# Side-chain preferences of a nanobody against a MobA-like NTP transferase

The target was a MobA-like NTP transferase domain-containing protein from Micrococcaceae. The site comprised a helical face rich in alanine and threonine, a neighbouring strand and nearby loops.

Target sequence: MTEAPTPGNQRPANTPKAGAGFDALVLAGGRGSRLGGADKAALTLHGQRLVDRVITAARSAGANQVVVIGPPHAGTEADRVVREEPAYGGPLAALAAGIRAVDSEWVMVLACDLQHPLAVATALRTASGMELGDGALLEDEEGHVQWLAGYYRTAAITTACKRLGDEVANAPLRRVLGELELHRIPVGERLSDDIDTPQALATARQSTKPVEPDDARGPGQPGAGRQASAPPTPN

Starting nanobody (VHH): EVQLVESGGGLVQPGRSLTLSCAASGYTNSLFPMGWYRQAPGKQRELVAAIVDGIKVYADSVKGRFTISRDNAKNSIYLQMNSLRPEDTALYYCAAWRPWSYTPRYWGQGTQVTVSS

Predicted structure:
């Protein structure tokens, strides 16, 4: 018998409790201006829509629900779809609209076009095992924080958005997220990159990243790499 | 199924270094997180460091002093612990997650690190 103690019964202050969970918000309402105005949510990589790759990654990381913020077609695989009014109000307006649908104490906020969404979501989820203050987010090799690759305390975002009220329209994310107490997670090799140009899309299509557990299996389920309930994600 | 075997603990003086190792069997995907927890006497177990596909996560108390690394060919992770302090004294556990779990599913037996002047 005699295994090492489990971590679920012992938590540092201000960390999420075991089993408390998180919701995910996927921002999919932006225009693809550098992609000729293309609908980013409809673009595909290796047979899967960009937004669906991110939805699947959030579920694989254990999100209680996934909310897409954008047009209805972007969220066909999500639990909910919401939209800022008026549409195209910018990412802070989108966040303010989406946070109202969050039921969990924590929220993972993801761009719909992350190049490596499973690695991002998994790293943010793993970070939830430590003391985060108001949350954590990725920081790229240049030291730029990635607001749409982060894990935040829902109440902190809600309070900051309420303080701004109507000023969320056309305002930068830093107006809300920049005032939070956040742990920065440095990443290398552009793991937090977006697919936002034709060149980035072409590069991503040529760069085969295996379905992360081992091999492609069914949609939204872990693969058979280690039998211990870790099937791979779809291609 | 998945087994984690730690090594490298011991007694050291403050300011010295140690390297912990953890070999995994049955756990082969670099996207599944692996990491190190520690538990000091009378305290809760806490995450020290984790690694997911090259992304490294550290507790604030060890950032800049500890380095986690992963060797996929050897299916192992390592924790280089520099500038050790008495408050680093703890039982150190290797841990591994399933992709769906909030908390690690697999644990090693632990290796003791004692930092004493």
């Amino acid at each position: 018998m005699t295994e090492a103690p489990t971590p679920g019964n012992q938590r540092p202050a201000n960390t999420p409790k075991a089993g408390a969970g998180f919701d995910a918000l996927v921002l999919a309402g932006g225009r693809g201006s550098r992609l000729g105005g293309a609908d980013k949510a409809a673009l595909t990589l290796h047979g899967q829509r960009l937004v669906d790759r991110v939805i699947t990654a959030a579920r694989s990381a254990g999100a209680n629900q996934v909310v897409v913020i954008g047009p209805p077609h972007a969220g066909t695989e999500a639990d909910r779809v919401v939209r800022e009014e008026p549409a195209y109000g910018g990412p802070l307006a989108a966040l303010a609209a989406g946070i109202r649908a969050v039921d969990s104490e924590w929220v993972m906020v993801l761009a719909c076009d992350l190049q490596h969404p499973l690695a991002v979501a998994t790293a943010l989820r793993t970070a939830s095992g430590m003391e985060l203050g108001d949350g954590a987010l990725l920081e790229d090799e240049e030291g730029h924080v990635q607001w749409l690759a982060g894990y935040y305390r829902t109440a902190a975002i809600t309070t900051a958005c309420k303080r701004l009220g109507d000023e969320v329209a056309n305002a930068p994310l830093r107006r809300v997220l920049g005032e939070l107490e956040l742990h920065r997670i440095p990443v290398g090799e552009r793991l937090s990159d977006d697919i936002d140009t034709p060149q980035a899309l072409a590069t991503a299509r040529q760069s085969t990243k295996p379905v992360e557990p081992d091999d492609a299996r069914g949609p939204g389920q872990p693969g058979a790499g280690r039998q211990a309930s870790a099937p791979p994600t779809p291609n | 199924e998945v087994q984690l075997v730690e090594s490298g603990g011991g007694l050291v003086q403050p300011g010295r270094s140690l390297t912990l190792s953890c070999a995994a069997s049955g756990y082969t995907n670099s996207l599944f997180p692996m990491g190190w927890y520690r538990q000091a006497p009378g305290k809760q177990r806490e995450l020290v460091a984790a690694i997911v596909d090259g992304i490294k996560v550290y507790a604030d108390s060890v950032k800049g002093r500890f380095t986690i690394s992963r060797d996929n060919a050897k299916n192992s992770i390592y924790l280089q612990m520099n500038s050790l302090r008495p408050e680093d004294t703890a039982l150190y556990y290797c841990a591994a997650w399933r992709p769906w779990s909030y908390t690690p599913r697999y644990w090693g037996q632990g290796t003791q690190v004692t930092v004493s002047s």

Residues are numbered sequentially along each chain, without an antibody numbering scheme. Nothing was tested in the laboratory: all structures and effects on binding were computed.

In the starting model, the binder's CDR2 lay against the target surface running from A119 to M130 and reached H183, I185, V187 and L191. CDR1 and CDR3 met target T122, R125 and T126, with CDR3 also extending to A18 and S60. Each mutant was made from, and compared with, the best design at that point, called the reference.

## 1. Y102P

The CDR3 change Y102P was predicted to be beneficial. The tyrosine had rested against target G21, F22 and R125 and formed a hydrogen bond with the backbone of G62. In a shifted pose, proline kept the R125 contact and met target G19, giving up the rest. Its compact ring, which restricts the backbone, may have suited the loop well enough to outweigh the lost hydrogen bond. This mutant became the reference.

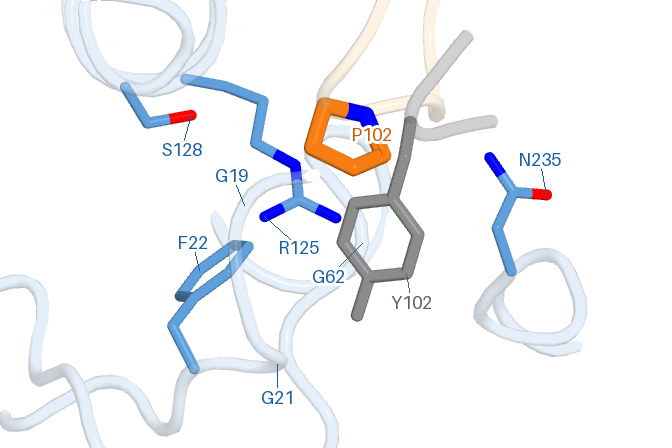
Y102P near target G19, G21, F22, G62 and R125, with the old side chain in gray, the new one in orange and target residues in blue. Here and below, any dashes link polar atoms that lie close in one sampled model; the text goes by what most predictions agree on, which may be fewer bonds.

## 2. P102L

At the same position, P102L gave a far poorer predicted binder. Proline had contacted target G19 and R125, but the leucine mutant could not be placed reliably, so its contacts were unknown. Together with the tyrosine result, this suggested that bulky side chains fitted poorly here. Proline was retained.

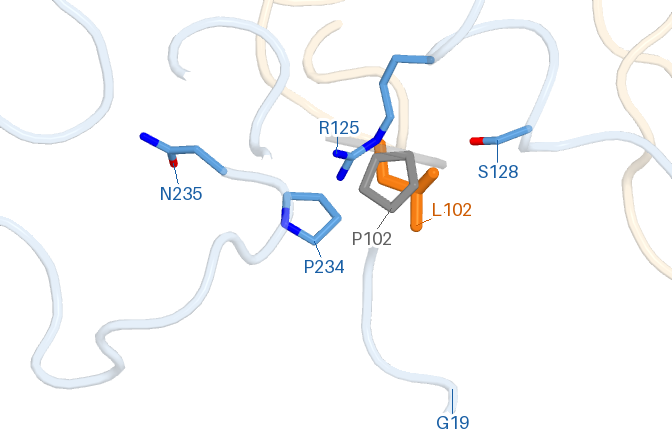
P102L with target G19, R125 and S128.

## 3. W100G

W100G, which removed a CDR3 side chain altogether, was predicted to be strongly beneficial. Tryptophan had lain against target S60, A61 and P213, whereas glycine only grazed S60, A61, G62 and R125. The binder shifted and gained contacts elsewhere: its L31 met target L118 and A119, and its Y37 met target P16. The large indole may have held the binder away from a better fit, or glycine may have allowed a more favourable loop shape. The new reference carried both Y102P and W100G.

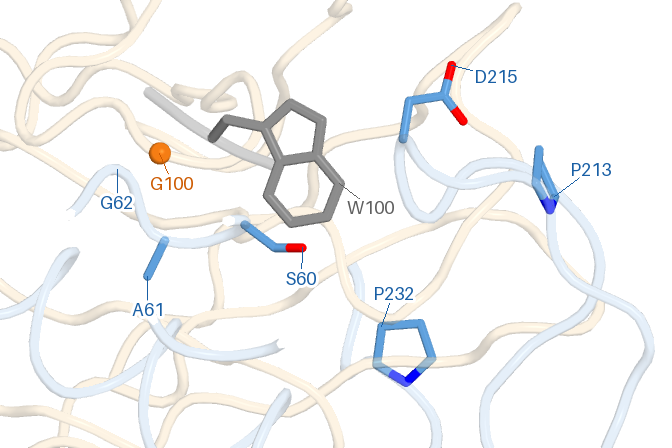
W100G with target S60, A61, G62 and P213.

## 4. V52L

In CDR2, V52L was predicted to be strongly deleterious and was not kept. Valine had sat against T122 and A123 on the target helix, and no dependable pose emerged for leucine. Although both residues are hydrophobic, leucine is longer and branches farther from the backbone. Crowding against the helix was therefore plausible, though no contacts were available to support it.

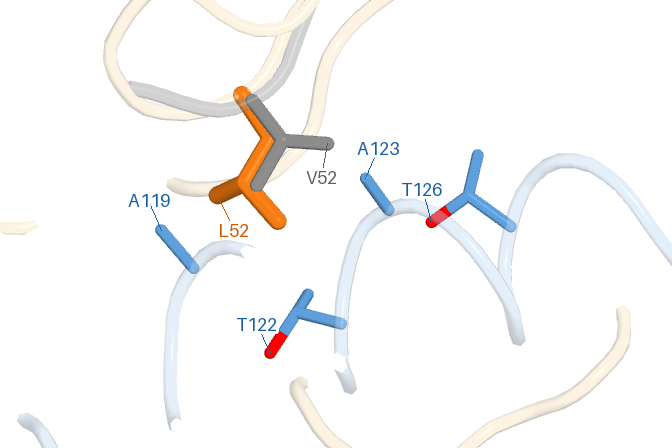
V52L, with the mutant laid onto the reference pose, beside target A119, T122, A123 and T126.

## 5. L31D

The CDR1 mutant L31D was a much poorer predicted binder than the reference. Leucine had covered target L118 and A119, while aspartate made only a glancing contact with target P213. The pose moved, and binder P33 lost its contact with target T126. A short, charged side chain is costly to remove from water and was probably a poor match for this nonpolar patch. Leucine stayed.

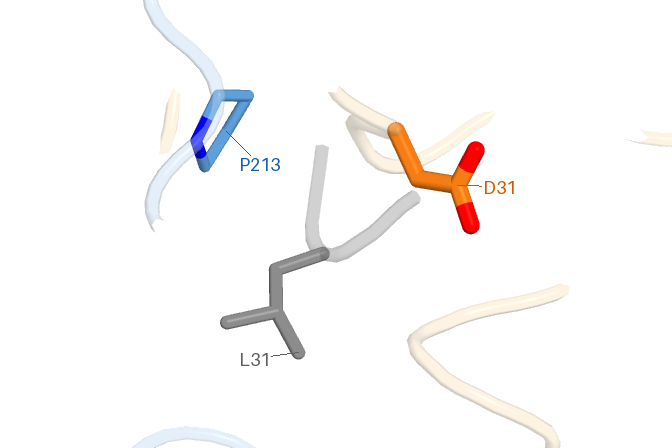
L31D near target P213, with the reference binder laid onto the mutant's pose.

## 6. V57I

V57I, in CDR2, produced a better predicted binder. Valine had contacted target A127, M130 and I185; isoleucine kept these and also reached A123 and T126. It preserves valine's branching next to the backbone while adding a carbon, which probably filled the space between the target's helix and strand more completely. The gain came despite a shift that separated binder Y37 and R45 from target P16. V57I joined the two earlier changes in the reference.

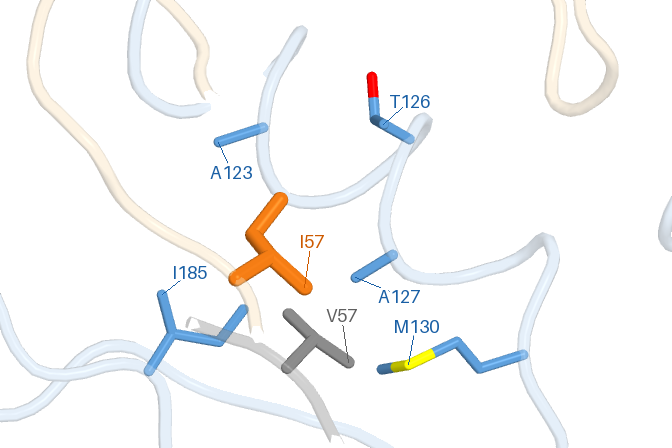
V57I with target A123, T126, A127, M130 and I185.

## 7. P33L

A strongly deleterious effect was predicted for P33L in CDR1. Both proline and leucine contacted target T122, so the local contacts did not explain the result. The binder did adopt a different pose, possibly because proline had set the shape of the loop or because leucine needed more room. The reference was unchanged.

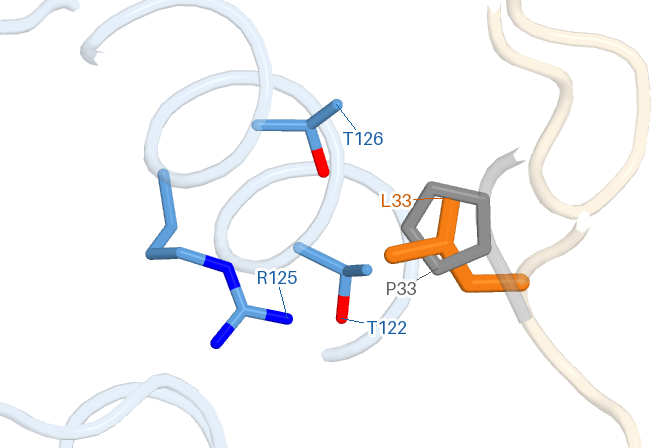
P33L with target T122, R125 and T126.

## 8. R105Q

R105Q removed a positive charge from CDR3 and was predicted to be neutral. Neither arginine nor glutamine engaged the target consistently, in keeping with a position outside the interface. As the pose shifted, binder G100 gained a backbone-to-backbone hydrogen bond with target S60, and binder Q44 lost contact with target N14. The change was not carried forward.

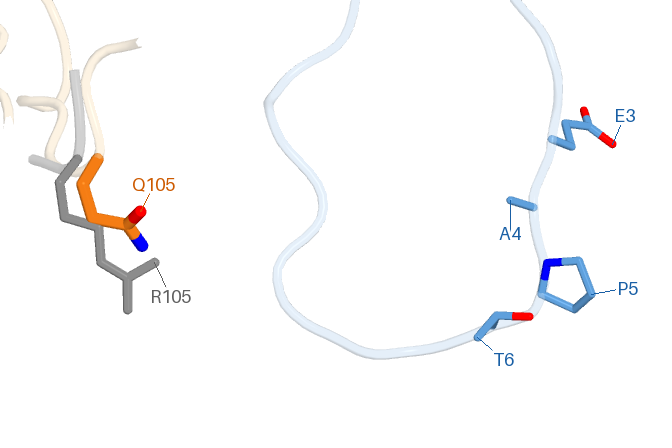
R105Q with target E3, A4, P5 and T6.

## 9. Y106T

The neighbouring CDR3 mutant, Y106T, was neither a better nor a poorer predicted binder. No persistent target contact was made by either the aromatic ring or the smaller threonine, which probably explained the tolerance. A shift again parted binder Q44 from target N14 at no evident cost. The reference kept its tyrosine.

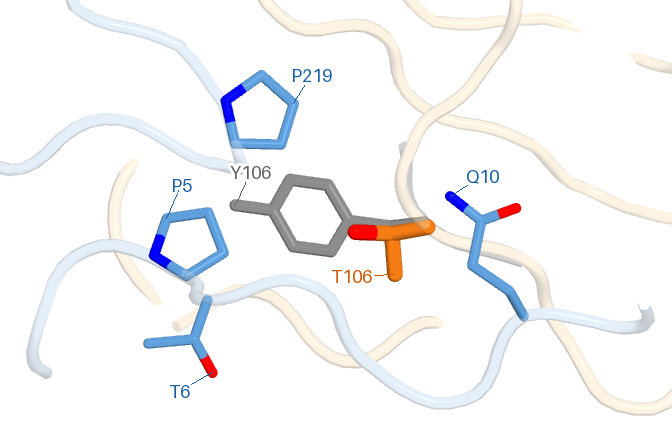
Y106T near target P5, T6, Q10 and P219, with the reference binder laid onto the mutant's pose.

## 10. L31K

Placing a positive charge in CDR1 with L31K was predicted to be deleterious. Where leucine had nestled against target L118 and A119, lysine only brushed L118 and T122. In the shifted pose, binder I57 lost target I185, while binder W107 gained target T15. Since both charges had fared poorly at position 31, lost hydrophobic packing was a likelier cause than the sign of the charge. The change was dropped.

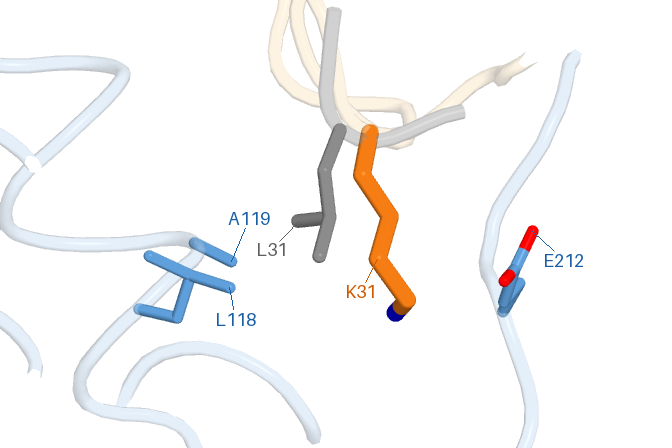
L31K with target L118, A119 and E212.

## 11. G100L

G100L returned a side chain to this CDR3 position and yielded a far poorer predicted binder. In the current reference, the glycine backbone formed a hydrogen bond with target R125. Leucine instead leaned on target S60, as tryptophan had, and the binder shifted so that its I57 lost target I185 and its P102 lost target A18. Both large residues thus appeared to make a local contact at the expense of the wider interface. Glycine was retained.

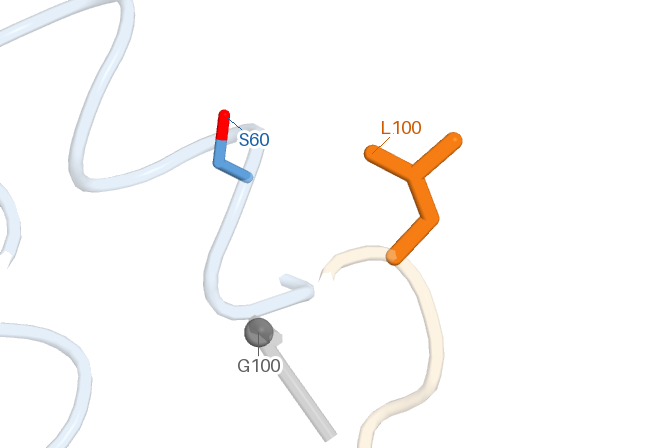
G100L near target S60, with the reference binder laid onto the mutant's pose.

## 12. P102D

The CDR3 change P102D was predicted to be neutral. Proline had contacted target A18 and R125. Aspartate stayed against R125 and formed a salt bridge with it, but no longer met A18, and the shifted binder lost the contact between its Q44 and target N14. The charge pair may have compensated for proline's packing and rigidity. Both residues are smaller than tyrosine and leucine, consistent with a preference for compact side chains here. Proline remained in the reference.

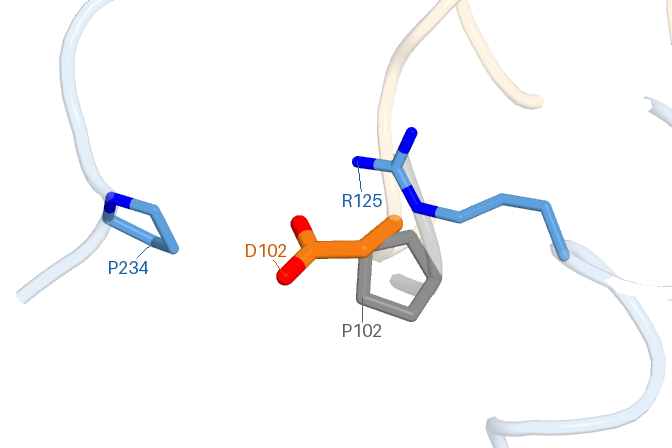
P102D near target R125 and P234, with the reference binder laid onto the mutant's pose.

## 13. Y58T

For Y58T in CDR2, the predicted effect was neutral. Tyrosine and threonine each formed a hydrogen bond to target H183 through their backbone, an interaction that did not appear to need the ring. The pose shifted, separating binder Q44 from target N14 and binder P102 from target A18 without a clear penalty. The change was not adopted.

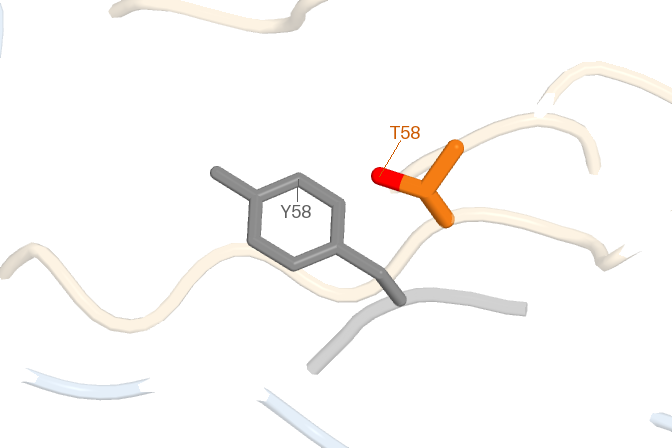
Y58T, with no target residue near enough to be drawn.

## 14. W97M

W97M, in CDR3, was predicted to be strongly deleterious. Methionine contacted target T126 just as tryptophan had, but the pose moved. Binder Q44, I57 and P102 lost their contacts with target N14, I185 and R125, respectively, and a new backbone hydrogen bond between binder G100 and target S60 did not make up the difference. The broad, rigid indole may have braced the interface in a way that flexible methionine could not. Tryptophan was kept.

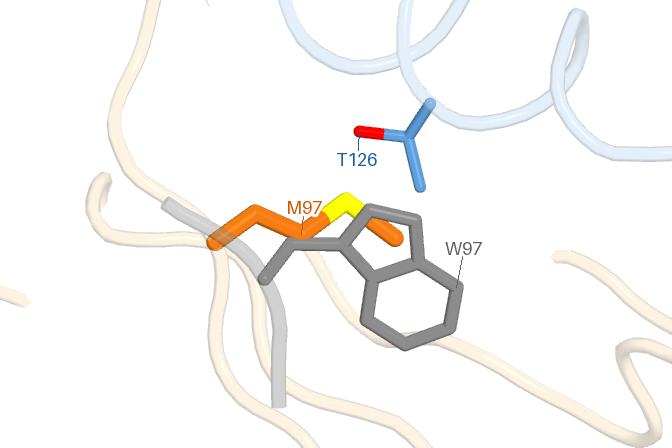
W97M with target T126.

## The best design and what the target favoured

The best design combined V57I, W100G and Y102P. It was a far better predicted binder than the starting nanobody, and its interface was modelled with confidence.

Final sequence: EVQLVESGGGLVQPGRSLTLSCAASGYTNSLFPMGWYRQAPGKQRELVAAIVDGIKIYADSVKGRFTISRDNAKNSIYLQMNSLRPEDTALYYCAAWRPGSPTPRYWGQGTQVTVSS

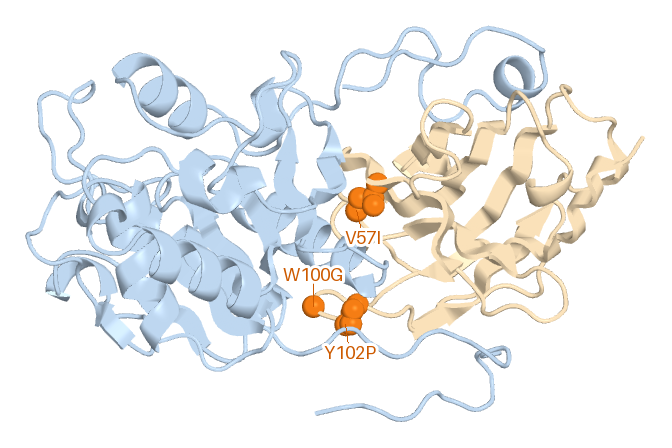
The whole final complex, with the target in pale blue, the binder in pale orange and side chains that differ from the start as orange spheres.

The predictions favoured a closely fitted, largely nonpolar surface against the target helix. On the binder, this meant leucine at 31 for target L118 and A119, proline at 33 and valine at 52 around target T122, tryptophan at 97 on target T126, and isoleucine at 57 spanning the helix and target I185. Near target R125, CDR3 did best with glycine at 100 and a compact residue, proline or aspartate, at 102.

Binder positions 58, 105 and 106 each tolerated the one substitution tried. Binder D53, I55 and T103 also lay in the interface, as did framework residues near target R11 to N14, M130, H183 and R184, but these were never varied and their preferences remained unknown.

The predictions argued against charge at binder position 31, leucine at 33 or 52, methionine at 97, and bulk at 100 or 102. Added hydrophobic volume helped only at 57, so the favoured approach was to match each side chain's size and shape to the space available.